Biochemist: The target is an M10 family metallopeptidase C-terminal domain-containing protein from an unclassified Arsenophonus, possibly just one domain of it. The binder is a nanobody, numbered sequentially along its chain.

Target: MRTGPVERNIFVYLSFEDSKSSAPDRIMDFQTGEDKIDLSCLNKILYDNYSGQHILNFVNDFDRKPGEMKIIYDPVSHWSRLLINTNNDDISDFAIDIYGYVNKFTDFILNQ

Starting design: EVQLVESGGGLVQAGGSLRLSCVASGISISYGFMAWYRQPPGNERDWVATIISDGTRYADSVKGRFTVSRDNAKNTLYLQMNSLEPEDTATYYCWDYDRKIWGQGTLVTVSS

A model of the two together, with the target as the first chain:
Amino acid sequence: MRTGPVERNIFVYLSFEDSKSSAPDRIMDFQTGEDKIDLSCLNKILYDNYSGQHILNFVNDFDRKPGEMKIIYDPVSHWSRLLINTNNDDISDFAIDIYGYVNKFTDFILNQ
Amino acid sequence: EVQLVESGGGLVQAGGSLRLSCVASGISISYGFMAWYRQPPGNERDWVATIISDGTRYADSVKGRFTVSRDNAKNTLYLQMNSLEPEDTATYYCWDYDRKIWGQGTLVTVSS
């Protein structure tokens, strides 16, 4: 379905409660390189909660550190999943389901 | 220990139905990012269906005939296969994208 004006969308997350892994938010029609996922408020919350000891960062595997993020992309189904570990265990408690490819180097806003 | 165990395979006549199960242990698959794949004799594994939270995607060859679902209380992923054809003969595997684990497979043979 072709809809709307040609513009970039910024998907803003203000609280870790906005997209719990028990009921993840779903982004349809993500436009790689144009749309952004803004996690800067979450990064600030994490920084403040851990007295500046932890910030959001991408990892290959969780290692029980708050702020660890993974992005999973399956090219056959075209789904991505962002996972964030917000505490000292290996269990992600924040997740976003995204229809489309998300480039971890260009499509996130971590600081503003 | 984290395991996925498939079951429900067997011999069925063309036009028949089967329901496969994938029981997870050591992890919760609630709202998981998971898929069914199949490997026909002498061939590569082919994607069949993906489930991510409540969203589903299907390979064109199985659309309208196969349905992926999950029962959170039983920690079990299902594949309902209807209107089976001889070309559906394969070993069926479940896959967990979040943890990158395969099940051991269950054989489905569809006779003409």
């Amino acid at each position: 379905m072709r809809t709307g004006p040609v513009e970039r969308n910024i998907f803003v997350y203000l609280s870790f409660e906005d997209s719990k892994s028990s009921a993840p938010d779903r982004i349809m029609d993500f436009q790689t390189g144009e749309d952004k996922i803004d996690l800067s408020c979450l990064n600030k919350i994490l920084y403040d909660n851990y007295s500046g000891q932890h910030i959001l960062n991408f990892v290959n595997d969780f290692d029980r550190k708050p702020g660890e993020m993974k992005i999973i992309y399956d090219p056959v189904s075209h789904w991505s999943r962002l996972l964030i570990n917000t505490n000292n265990d290996d269990i992600s408690d924040f997740a976003i389901d995204i229809y489309g490819y998300v480039n971890k180097f260009t499509d996130f806003i971590l600081n503003q | 220990e984290v395991q996925l165990v498939e079951s429900g395979g067997g011999l069925v006549q063309a036009g028949g139905s089967l329901r496969l199960s994938c029981v997870a242990s050591g992890i919760s698959i609630s709202y998981g990012f998971m898929a069914w794949y199949r490997q026909p004799p002498g061939n590569e594994r082919d994607w069949v269906a993906t489930i991510i939270s409540d969203g589903t995607r299907y390979a064109d060859s199985v659309k309208g005939r196969f349905t992926v679902s999950r029962d959170n209380a039983k920690n079990t992923l299902y594949l309902q296969m209807n209107s089976l054809e001889p070309e559906d003969t394969a070993t069926y595997y479940c896959w967990d994208y979040d943890r990158k684990i395969w099940g051991q497979g269950t054989l489905v043979t569809v006779s003409s």

How does it sit?

Structural biologist: None of these binders has been made or tested, so structures and binding effects alike are predictions. In CDR1, Phe33 rests on the target's strand residues Ile72, Asp74, Trp79 and Arg81. Tyr31 lies along the target's Ser22–Pro24 loop, its backbone hydrogen bonding to target Arg81.

In CDR2, Ile52 meets the target's Trp79, Arg81 and Asp97, and Ser53 hydrogen bonds to the latter two. Arg57 reaches target Ser77 and Tyr99. Thr50 also touches that serine, as does framework Trp47. In CDR3, Tyr97 hydrogen bonds to target Asp74, and Asp98 forms a salt bridge with target Arg81.

Biochemist: What happens with Tyr31 to Asp and Phe33 to Arg?

Structural biologist: This mutant is predicted to impair binding severely, and it has no reliable placement on the target. Both CDR1 rings are gone, and an arginine at 33 would face target Arg81, so lost packing and repulsion are plausible causes. The starting design remains the running best.

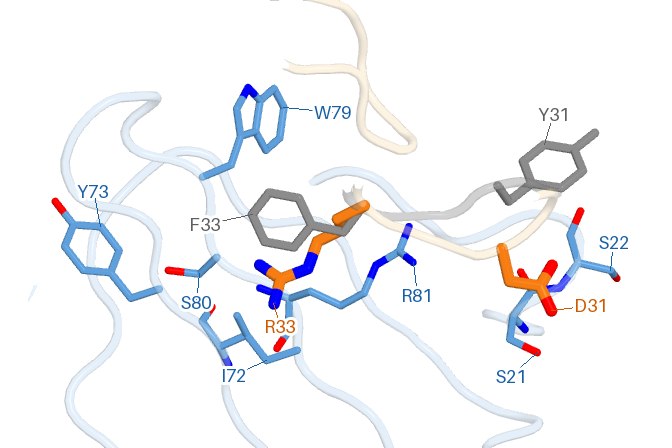
Tyr31 to Asp and Phe33 to Arg, overlaid on the earlier pose near target Ser22, Trp79 and Arg81, with old side chains gray, new ones orange and target residues blue. The close-ups each come from a single predicted structure, whose polar contacts are dashed; the discussion ignores those that don't recur across predictions.

Biochemist: And Tyr31 to Phe with Ile52 to Phe?

Structural biologist: Binding is predicted to be greatly impaired, with the docking left uncertain. Position 31 loses only a hydroxyl, so I suspect the rigid ring at 52 fits poorly against target Trp79 and Asp97, though the edits aren't separated.

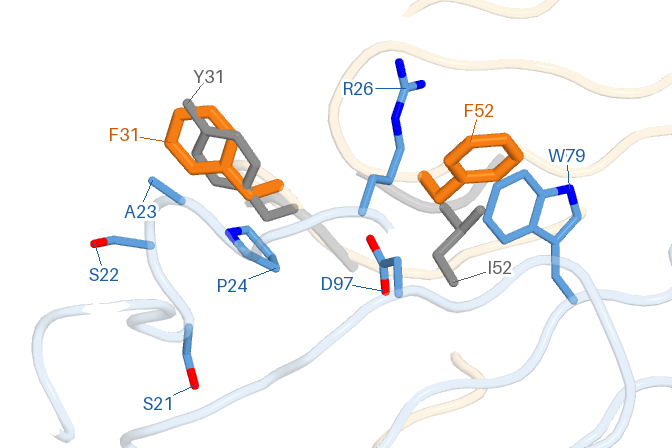
Tyr31 to Phe and Ile52 to Phe near target Ser22, Pro24, Trp79 and Asp97.

Biochemist: How about Ile52 to Val and Asp54 to Ser, both in CDR2?

Structural biologist: They are predicted to impair binding. Ser54 hydrogen bonds to target Arg26, which the aspartate only grazed. But the shorter valine no longer reaches target Arg81, and binder Tyr31 slips off target Ala23. The thinner packing may outweigh the new bond.

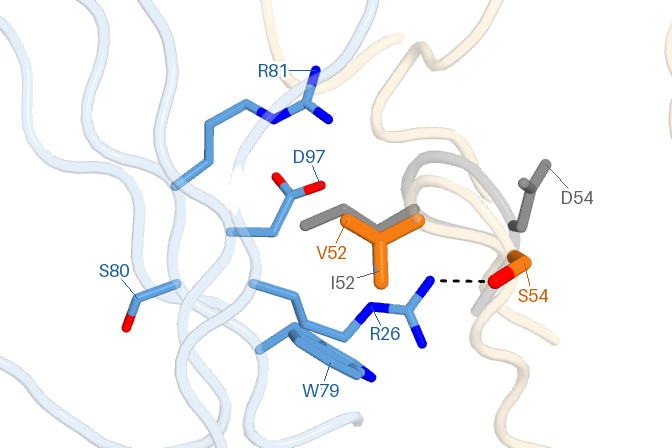
Ile52 to Val and Asp54 to Ser beside target Arg26, Trp79 and Arg81.

Biochemist: What of Gly32 to His with Asp54 to Phe?

Structural biologist: The prediction is a large impairment of binding, without a trustworthy pose. Gly32 only brushes target Arg81, and Asp54 target Arg26, so lost contacts explain little. The added rings may crowd the interface or distort their loops.

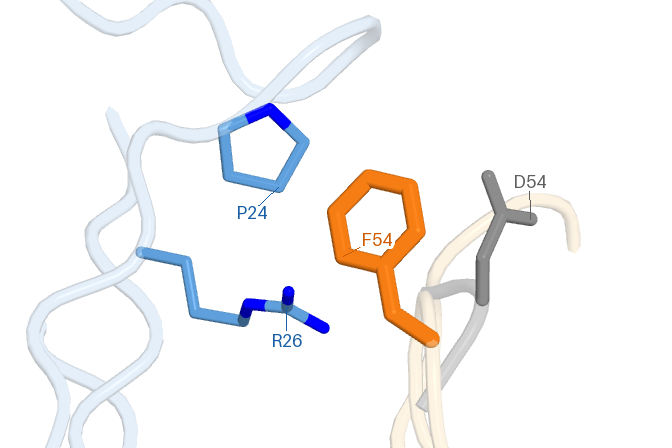
Asp54 to Phe near target Pro24 and Arg26.

Biochemist: Tyr31 to Asn, together with Asp98 to Gln?

Structural biologist: That pair is predicted to improve binding, and it becomes the running best. Asn31 gives up the ring's packing but hydrogen bonds to the backbone of target Ser22, keeping its own backbone bond to target Arg81. Gln98 trades the salt bridge for a hydrogen bond to that arginine and nestles against target Ile72 and Leu83. A neutral amide may suit those hydrophobic neighbours better than a carboxylate, but either edit could be responsible.

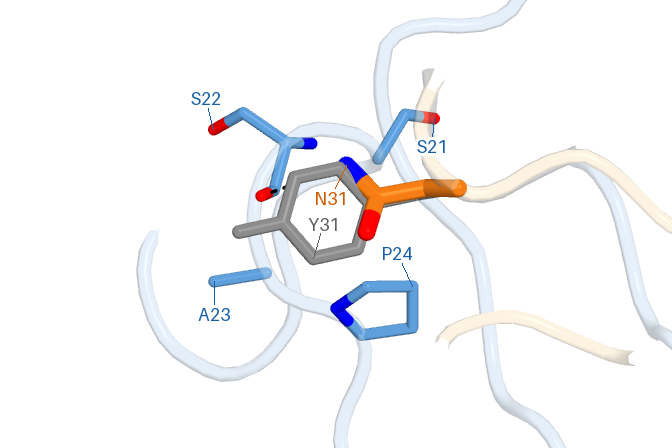
Tyr31 to Asn beside the target's Ser21–Pro24 loop.

Biochemist: From there, what do Asn31 to Lys and Thr50 to Asp do?

Structural biologist: They are predicted to impair binding heavily, and no dependable complex emerges. Lysine replaces the amide that bonds to target Ser22 and brings positive charge near target Arg81. Aspartate at 50, where threonine touches target Ser77, might be repelled by target Asp74.

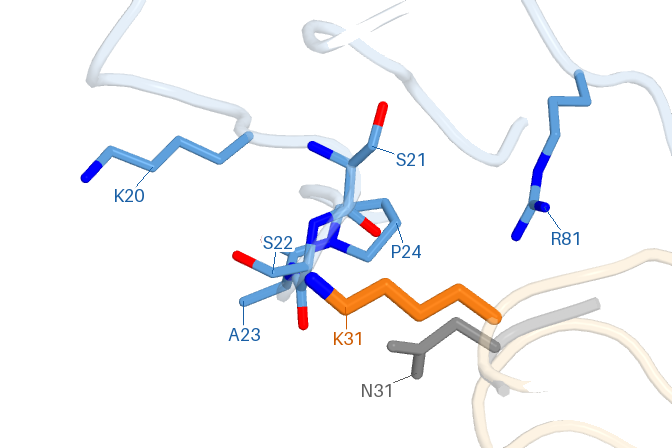
Asn31 to Lys, overlaid on the earlier pose near target Lys20, Ser22 and Arg81.

Biochemist: Suppose we take Ile52 to Met, Arg57 to Leu and Gln98 to Asp.

Structural biologist: Predicted binding is strongly impaired, and the nanobody's position becomes unclear. Leucine cannot make Arg57's hydrogen bonds to target Ser77 and Tyr99. Methionine is floppier than the isoleucine against target Trp79, and aspartate would probably lose Gln98's hydrophobic contacts. Any of these could contribute.

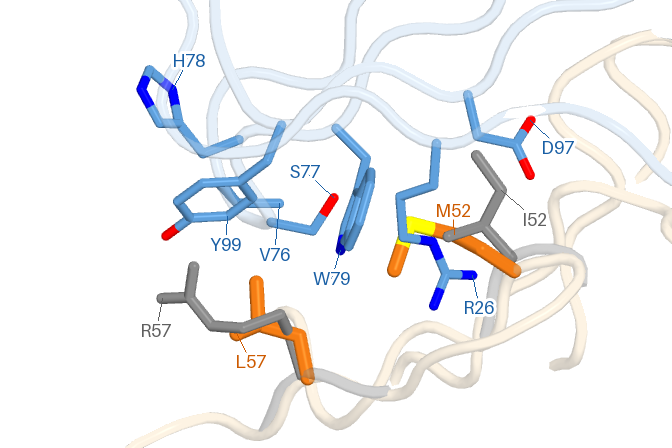
Ile52 to Met and Arg57 to Leu, overlaid on the earlier pose near target Ser77, Trp79 and Tyr99.

Biochemist: What about Gly55 to Asn in CDR2 and Arg99 to His in CDR3?

Structural biologist: This mutant is predicted to improve binding and takes over as the running best. Where glycine hardly reached target Arg26, Asn55 hydrogen bonds to it and leans on target Trp79. Binder Arg57 also gains contact with that tryptophan, although binder Asp54 loses a salt bridge it had acquired with target Arg26. Binder residue 99 makes no lasting contact either way, so Asn55 is the likelier cause, though it isn't isolated.

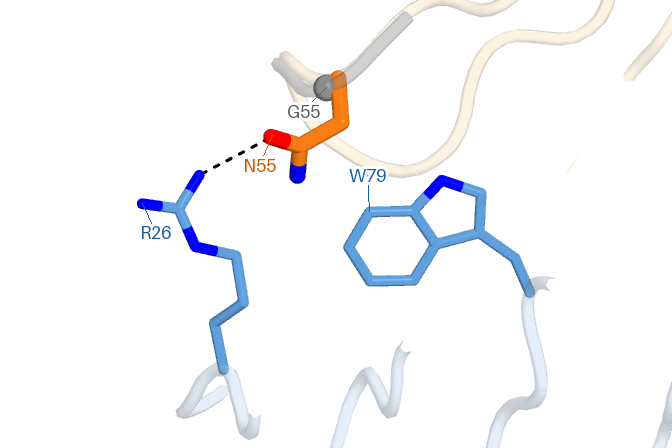
Gly55 to Asn beside target Arg26 and Trp79.

Biochemist: And Asn31 to Asp plus Asn55 to Glu?

Structural biologist: The two acids are predicted to impair binding. Binder Glu55 and Asp54 both form salt bridges with target Arg26, and binder Thr50 gains a hydrogen bond to target Asp74. However, Asp31 lacks the amide donor and loses the bond to target Ser22, while binder Arg57 loses its Ser77 backbone bond and Trp79 contact on the target. Exposed salt bridges apparently don't repay that.

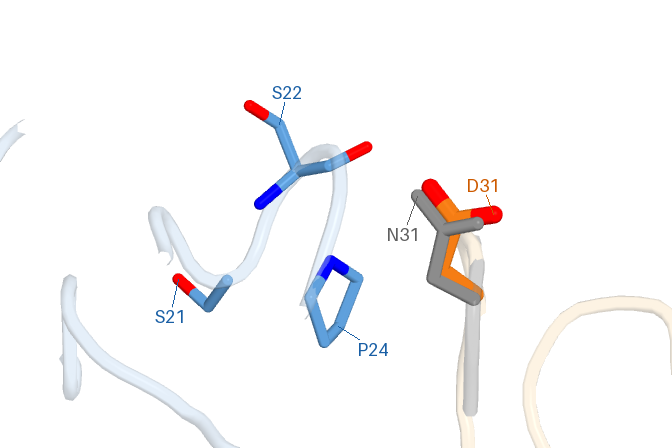
Asn31 to Asp near target Ser21, Ser22 and Pro24.

Biochemist: How do Ile52 to Thr and Tyr97 to Asn fare?

Structural biologist: They are predicted to impair binding sharply, leaving no credible pose. Threonine offers less hydrophobic surface to target Trp79, and asparagine may not reach target Asp74 as the tyrosine does.

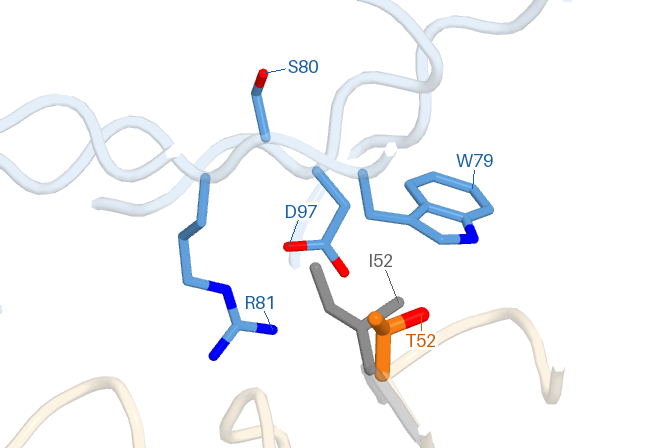
Ile52 to Thr, overlaid on the earlier pose near target Trp79, Arg81 and Asp97.

Biochemist: Take Asp54 to Glu, Asn55 to Gln and Arg57 to Phe.

Structural biologist: Binding is predicted to be much impaired. Glu54, like the aspartate, only skims target Arg26, and Gln55 touches that arginine but loses the hydrogen bond and the contact with target Trp79. Phe57 still lies against target Ser77 and Trp79, without arginine's hydrogen bonds or its reach to target Tyr99. Binder Trp47 also leaves target Ser77. Thr50's new bond to target Asp74 seems too little to offset all this.

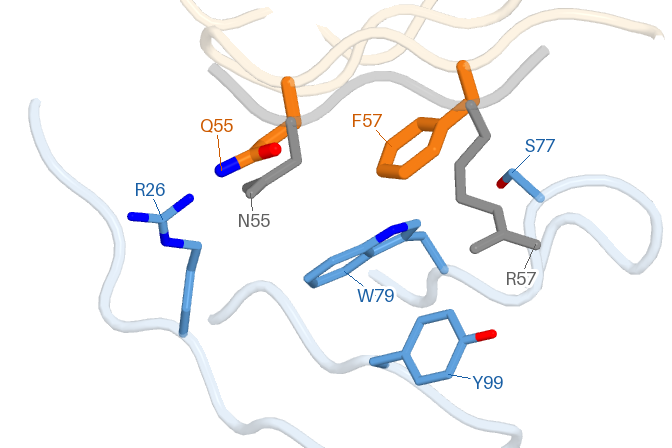
Asn55 to Gln and Arg57 to Phe near target Arg26, Ser77, Trp79 and Tyr99.

Biochemist: What if Thr50 goes to Arg and Ile52 to Asp?

Structural biologist: A major impairment of binding is predicted, with no settled docking. Arginine may be too long for threonine's place beside target Ser77, and Asp52 would put a negative charge against target Trp79 and Asp97, where there was hydrocarbon.

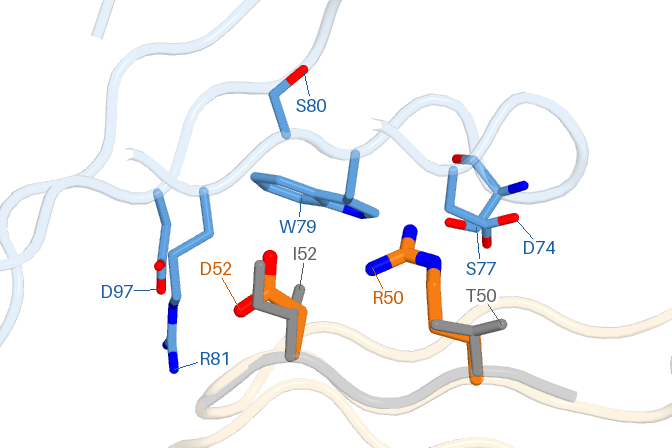
Thr50 to Arg and Ile52 to Asp, overlaid on the earlier pose near target Ser77, Trp79 and Asp97.

Biochemist: And Asn31 to Ile with Thr50 to Ser?

Structural biologist: Together they are predicted to impair binding substantially. Ile31 keeps the backbone bond to target Arg81, but its side chain cannot bond to target Ser22. Without threonine's methyl group, Ser50 makes only glancing contact with target Ser77 and Asp74. Binder Arg57 also stops resting on target Trp79 and Tyr99, which suggests a wider loosening.

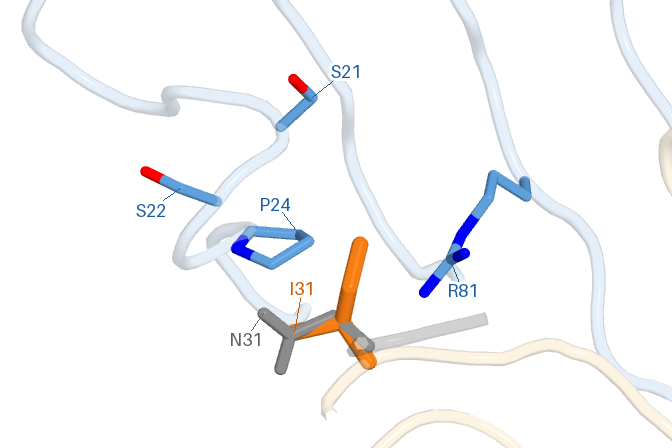
Asn31 to Ile near target Ser22, Pro24 and Arg81.

Biochemist: What about Asn31 to Tyr and Gln98 to Asp, the starting residues?

Structural biologist: Reverting them is predicted to impair binding. The ring's packing on the target loop and the salt bridge to target Arg81 return, and binder Tyr97 picks up target Ile72. Gone are the bond to target Ser22 and residue 98's contacts with target Ile72 and Leu83. That supports the two amides as a pair, without telling us which matters more.

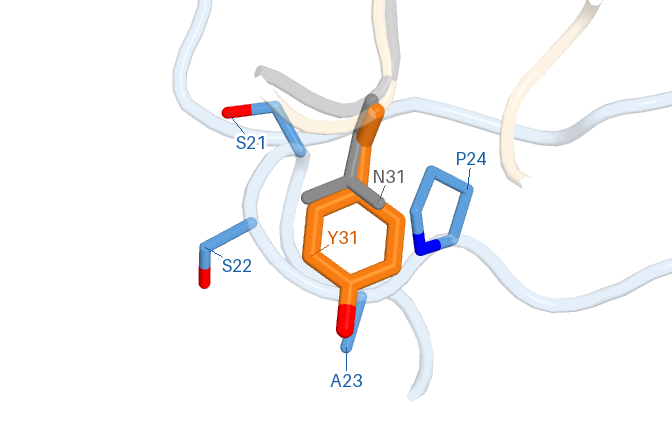
Asn31 to Tyr along the target's Ser21–Pro24 loop.

Biochemist: Phe33 to Ser, Asn55 to Ser and Arg57 to Gly?

Structural biologist: This mutant is predicted to impair binding drastically and can't be placed with any certainty. All three original side chains touch target Trp79, so shrinking them together probably strips away much of its cover, along with Arg57's hydrogen bonds.

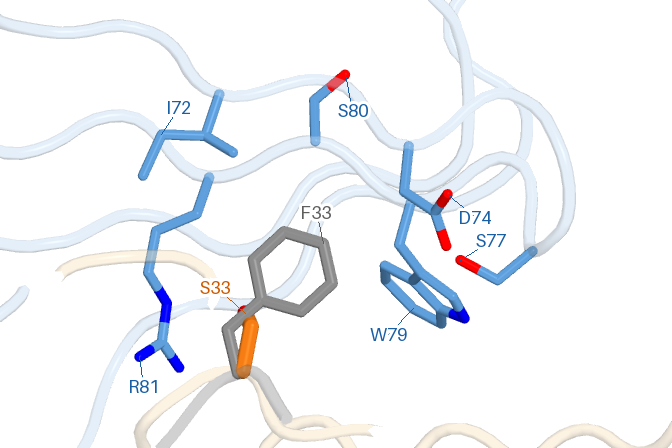
Phe33 to Ser, overlaid on the earlier pose near target Ile72, Asp74, Trp79 and Arg81.

Biochemist: How about Asn31 to Tyr, Phe33 to Trp and Asn55 to Arg?

Structural biologist: These too are predicted to impair binding greatly. Tyr31 keeps the bond to target Ser22, and Trp33 spreads onto target Tyr73 and Ser80. But Arg55 puts a positive charge beside target Arg26, even as binder Asp54 pairs with it. Binder Trp47, Ile52 and Arg57 lose contact with target Ser77, Arg81 and Trp79, respectively. Repulsion, bulk pushing neighbours away, or both could be at work.

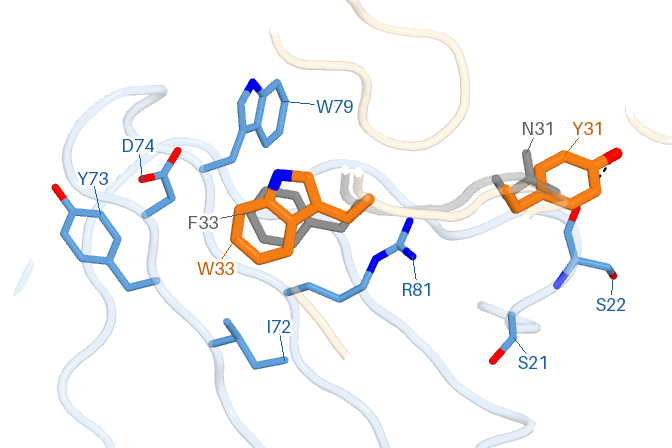
Phe33 to Trp and Asn31 to Tyr near target Ser22, Tyr73, Trp79 and Arg81.

Biochemist: What comes of Ile52 to Tyr and Tyr97 to Glu?

Structural biologist: The predicted result is badly impaired binding and an unreliable pose. A ring at 52 may again crowd target Trp79, while Glu97 would confront target Asp74 with a like charge in place of a hydrogen bond donor.

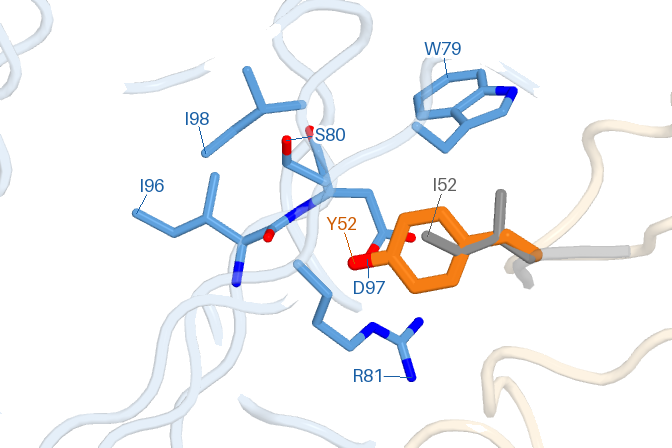
Ile52 to Tyr, overlaid on the earlier pose near target Trp79, Arg81 and Asp97.

Biochemist: And Ile52 to Lys, Arg57 to Glu and Tyr97 to Arg?

Structural biologist: They are predicted to impair binding severely, with no convincing arrangement of the complex. Lys52 and Arg97 could in principle pair with target Asp97 and Asp74, but burying charge near target Trp79 and Arg81 may cost more. Glu57 also lacks arginine's donors for the backbone of target Ser77.

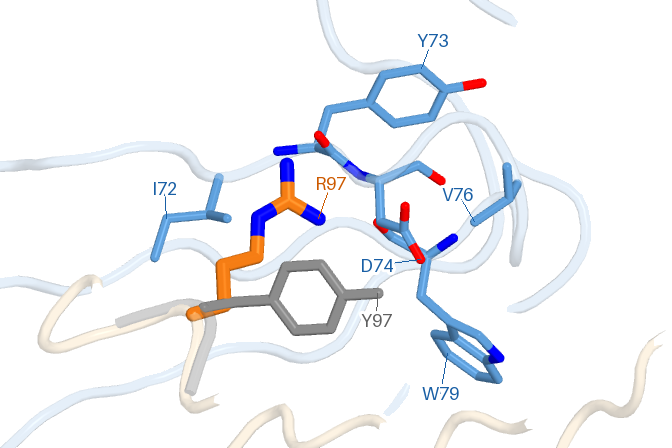
Tyr97 to Arg, overlaid on the earlier pose near target Ile72, Asp74 and Trp79.

Biochemist: What about Gly32 to Ala, Ile52 to Leu and Tyr97 to Thr?

Structural biologist: This mutant is predicted to improve binding and becomes the running best. Leu52 leaves target Arg81 but keeps target Trp79 and Asp97, and adds packing and a backbone hydrogen bond with target Tyr99. Thr97 touches target Asp74 without tyrosine's hydrogen bond, and binder Thr50 now supplies one. Ala32, like glycine, scarcely meets target Arg81.

Binder Asn31 and Phe33 gain contact with target Pro24 and Ser80, respectively, while Asn55 loses its bond to target Arg26 and Arg57 lets go of target Tyr99. The interface seems to settle into a closer fit, but no single edit can be credited.

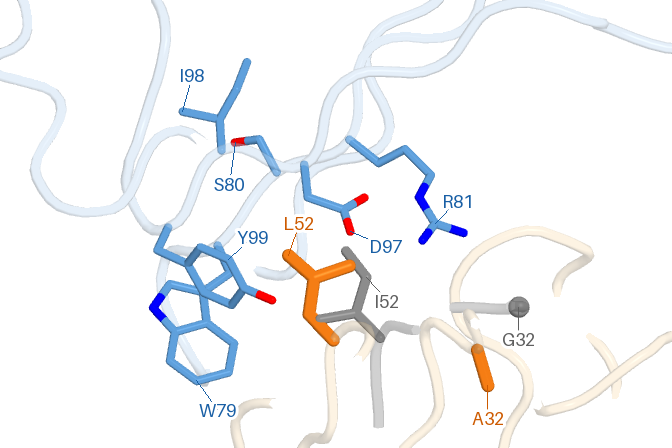
Ile52 to Leu and Gly32 to Ala near target Trp79, Arg81, Asp97 and Tyr99.

Biochemist: Which design is best overall?

Structural biologist: That last mutant. It carries Asn31, Ala32, Leu52, Asn55, Thr97, Gln98 and His99, has a confidently modelled interface, and is predicted to bind far better than the start.

Final design: EVQLVESGGGLVQAGGSLRLSCVASGISISNAFMAWYRQPPGNERDWVATILSDNTRYADSVKGRFTVSRDNAKNTLYLQMNSLEPEDTATYYCWDTQHKIWGQGTLVTVSS

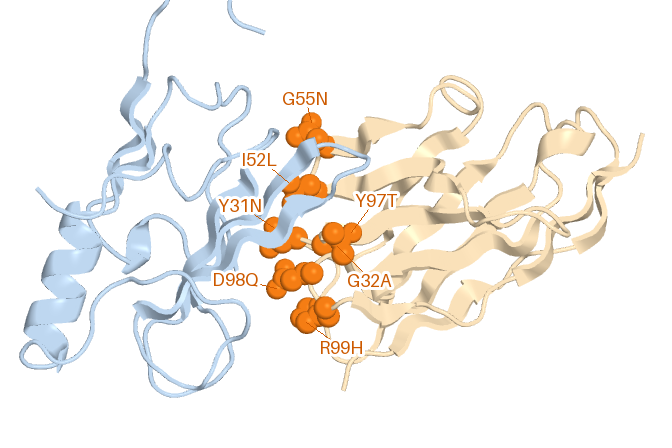
The final complex, with the target pale blue, the binder pale orange and side chains that differ from the start as orange spheres.

Biochemist: So what does this target want from a binder?

Structural biologist: The edits came in groups, so these are inferences. The predictions favor covering target Trp79 and its neighbours with phenylalanine at binder position 33 and leucine at 52. Around them, they favor neutral amides: Asn31 for the target's Ser22 backbone, Gln98 for its Arg81 and Leu83, and Asn55 for its Trp79 and, in the final design, Tyr99.

They also favor keeping binder Trp47, Thr50 and Arg57 around target Ser77, with Thr50 bonding to target Asp74 and Thr97 resting against it. Binder Ser53 bonds to target Arg81 and Asp97, and Asp54 pairs with target Arg26.

They disfavor rings, charges or shorter side chains at binder position 52, charge at 31 or 50, bulk at 32, positive charge facing target Arg26, and replacing Phe33 or Arg57. Extra salt bridges aren't favored when they cost packing and hydrogen bonds to the target's backbone.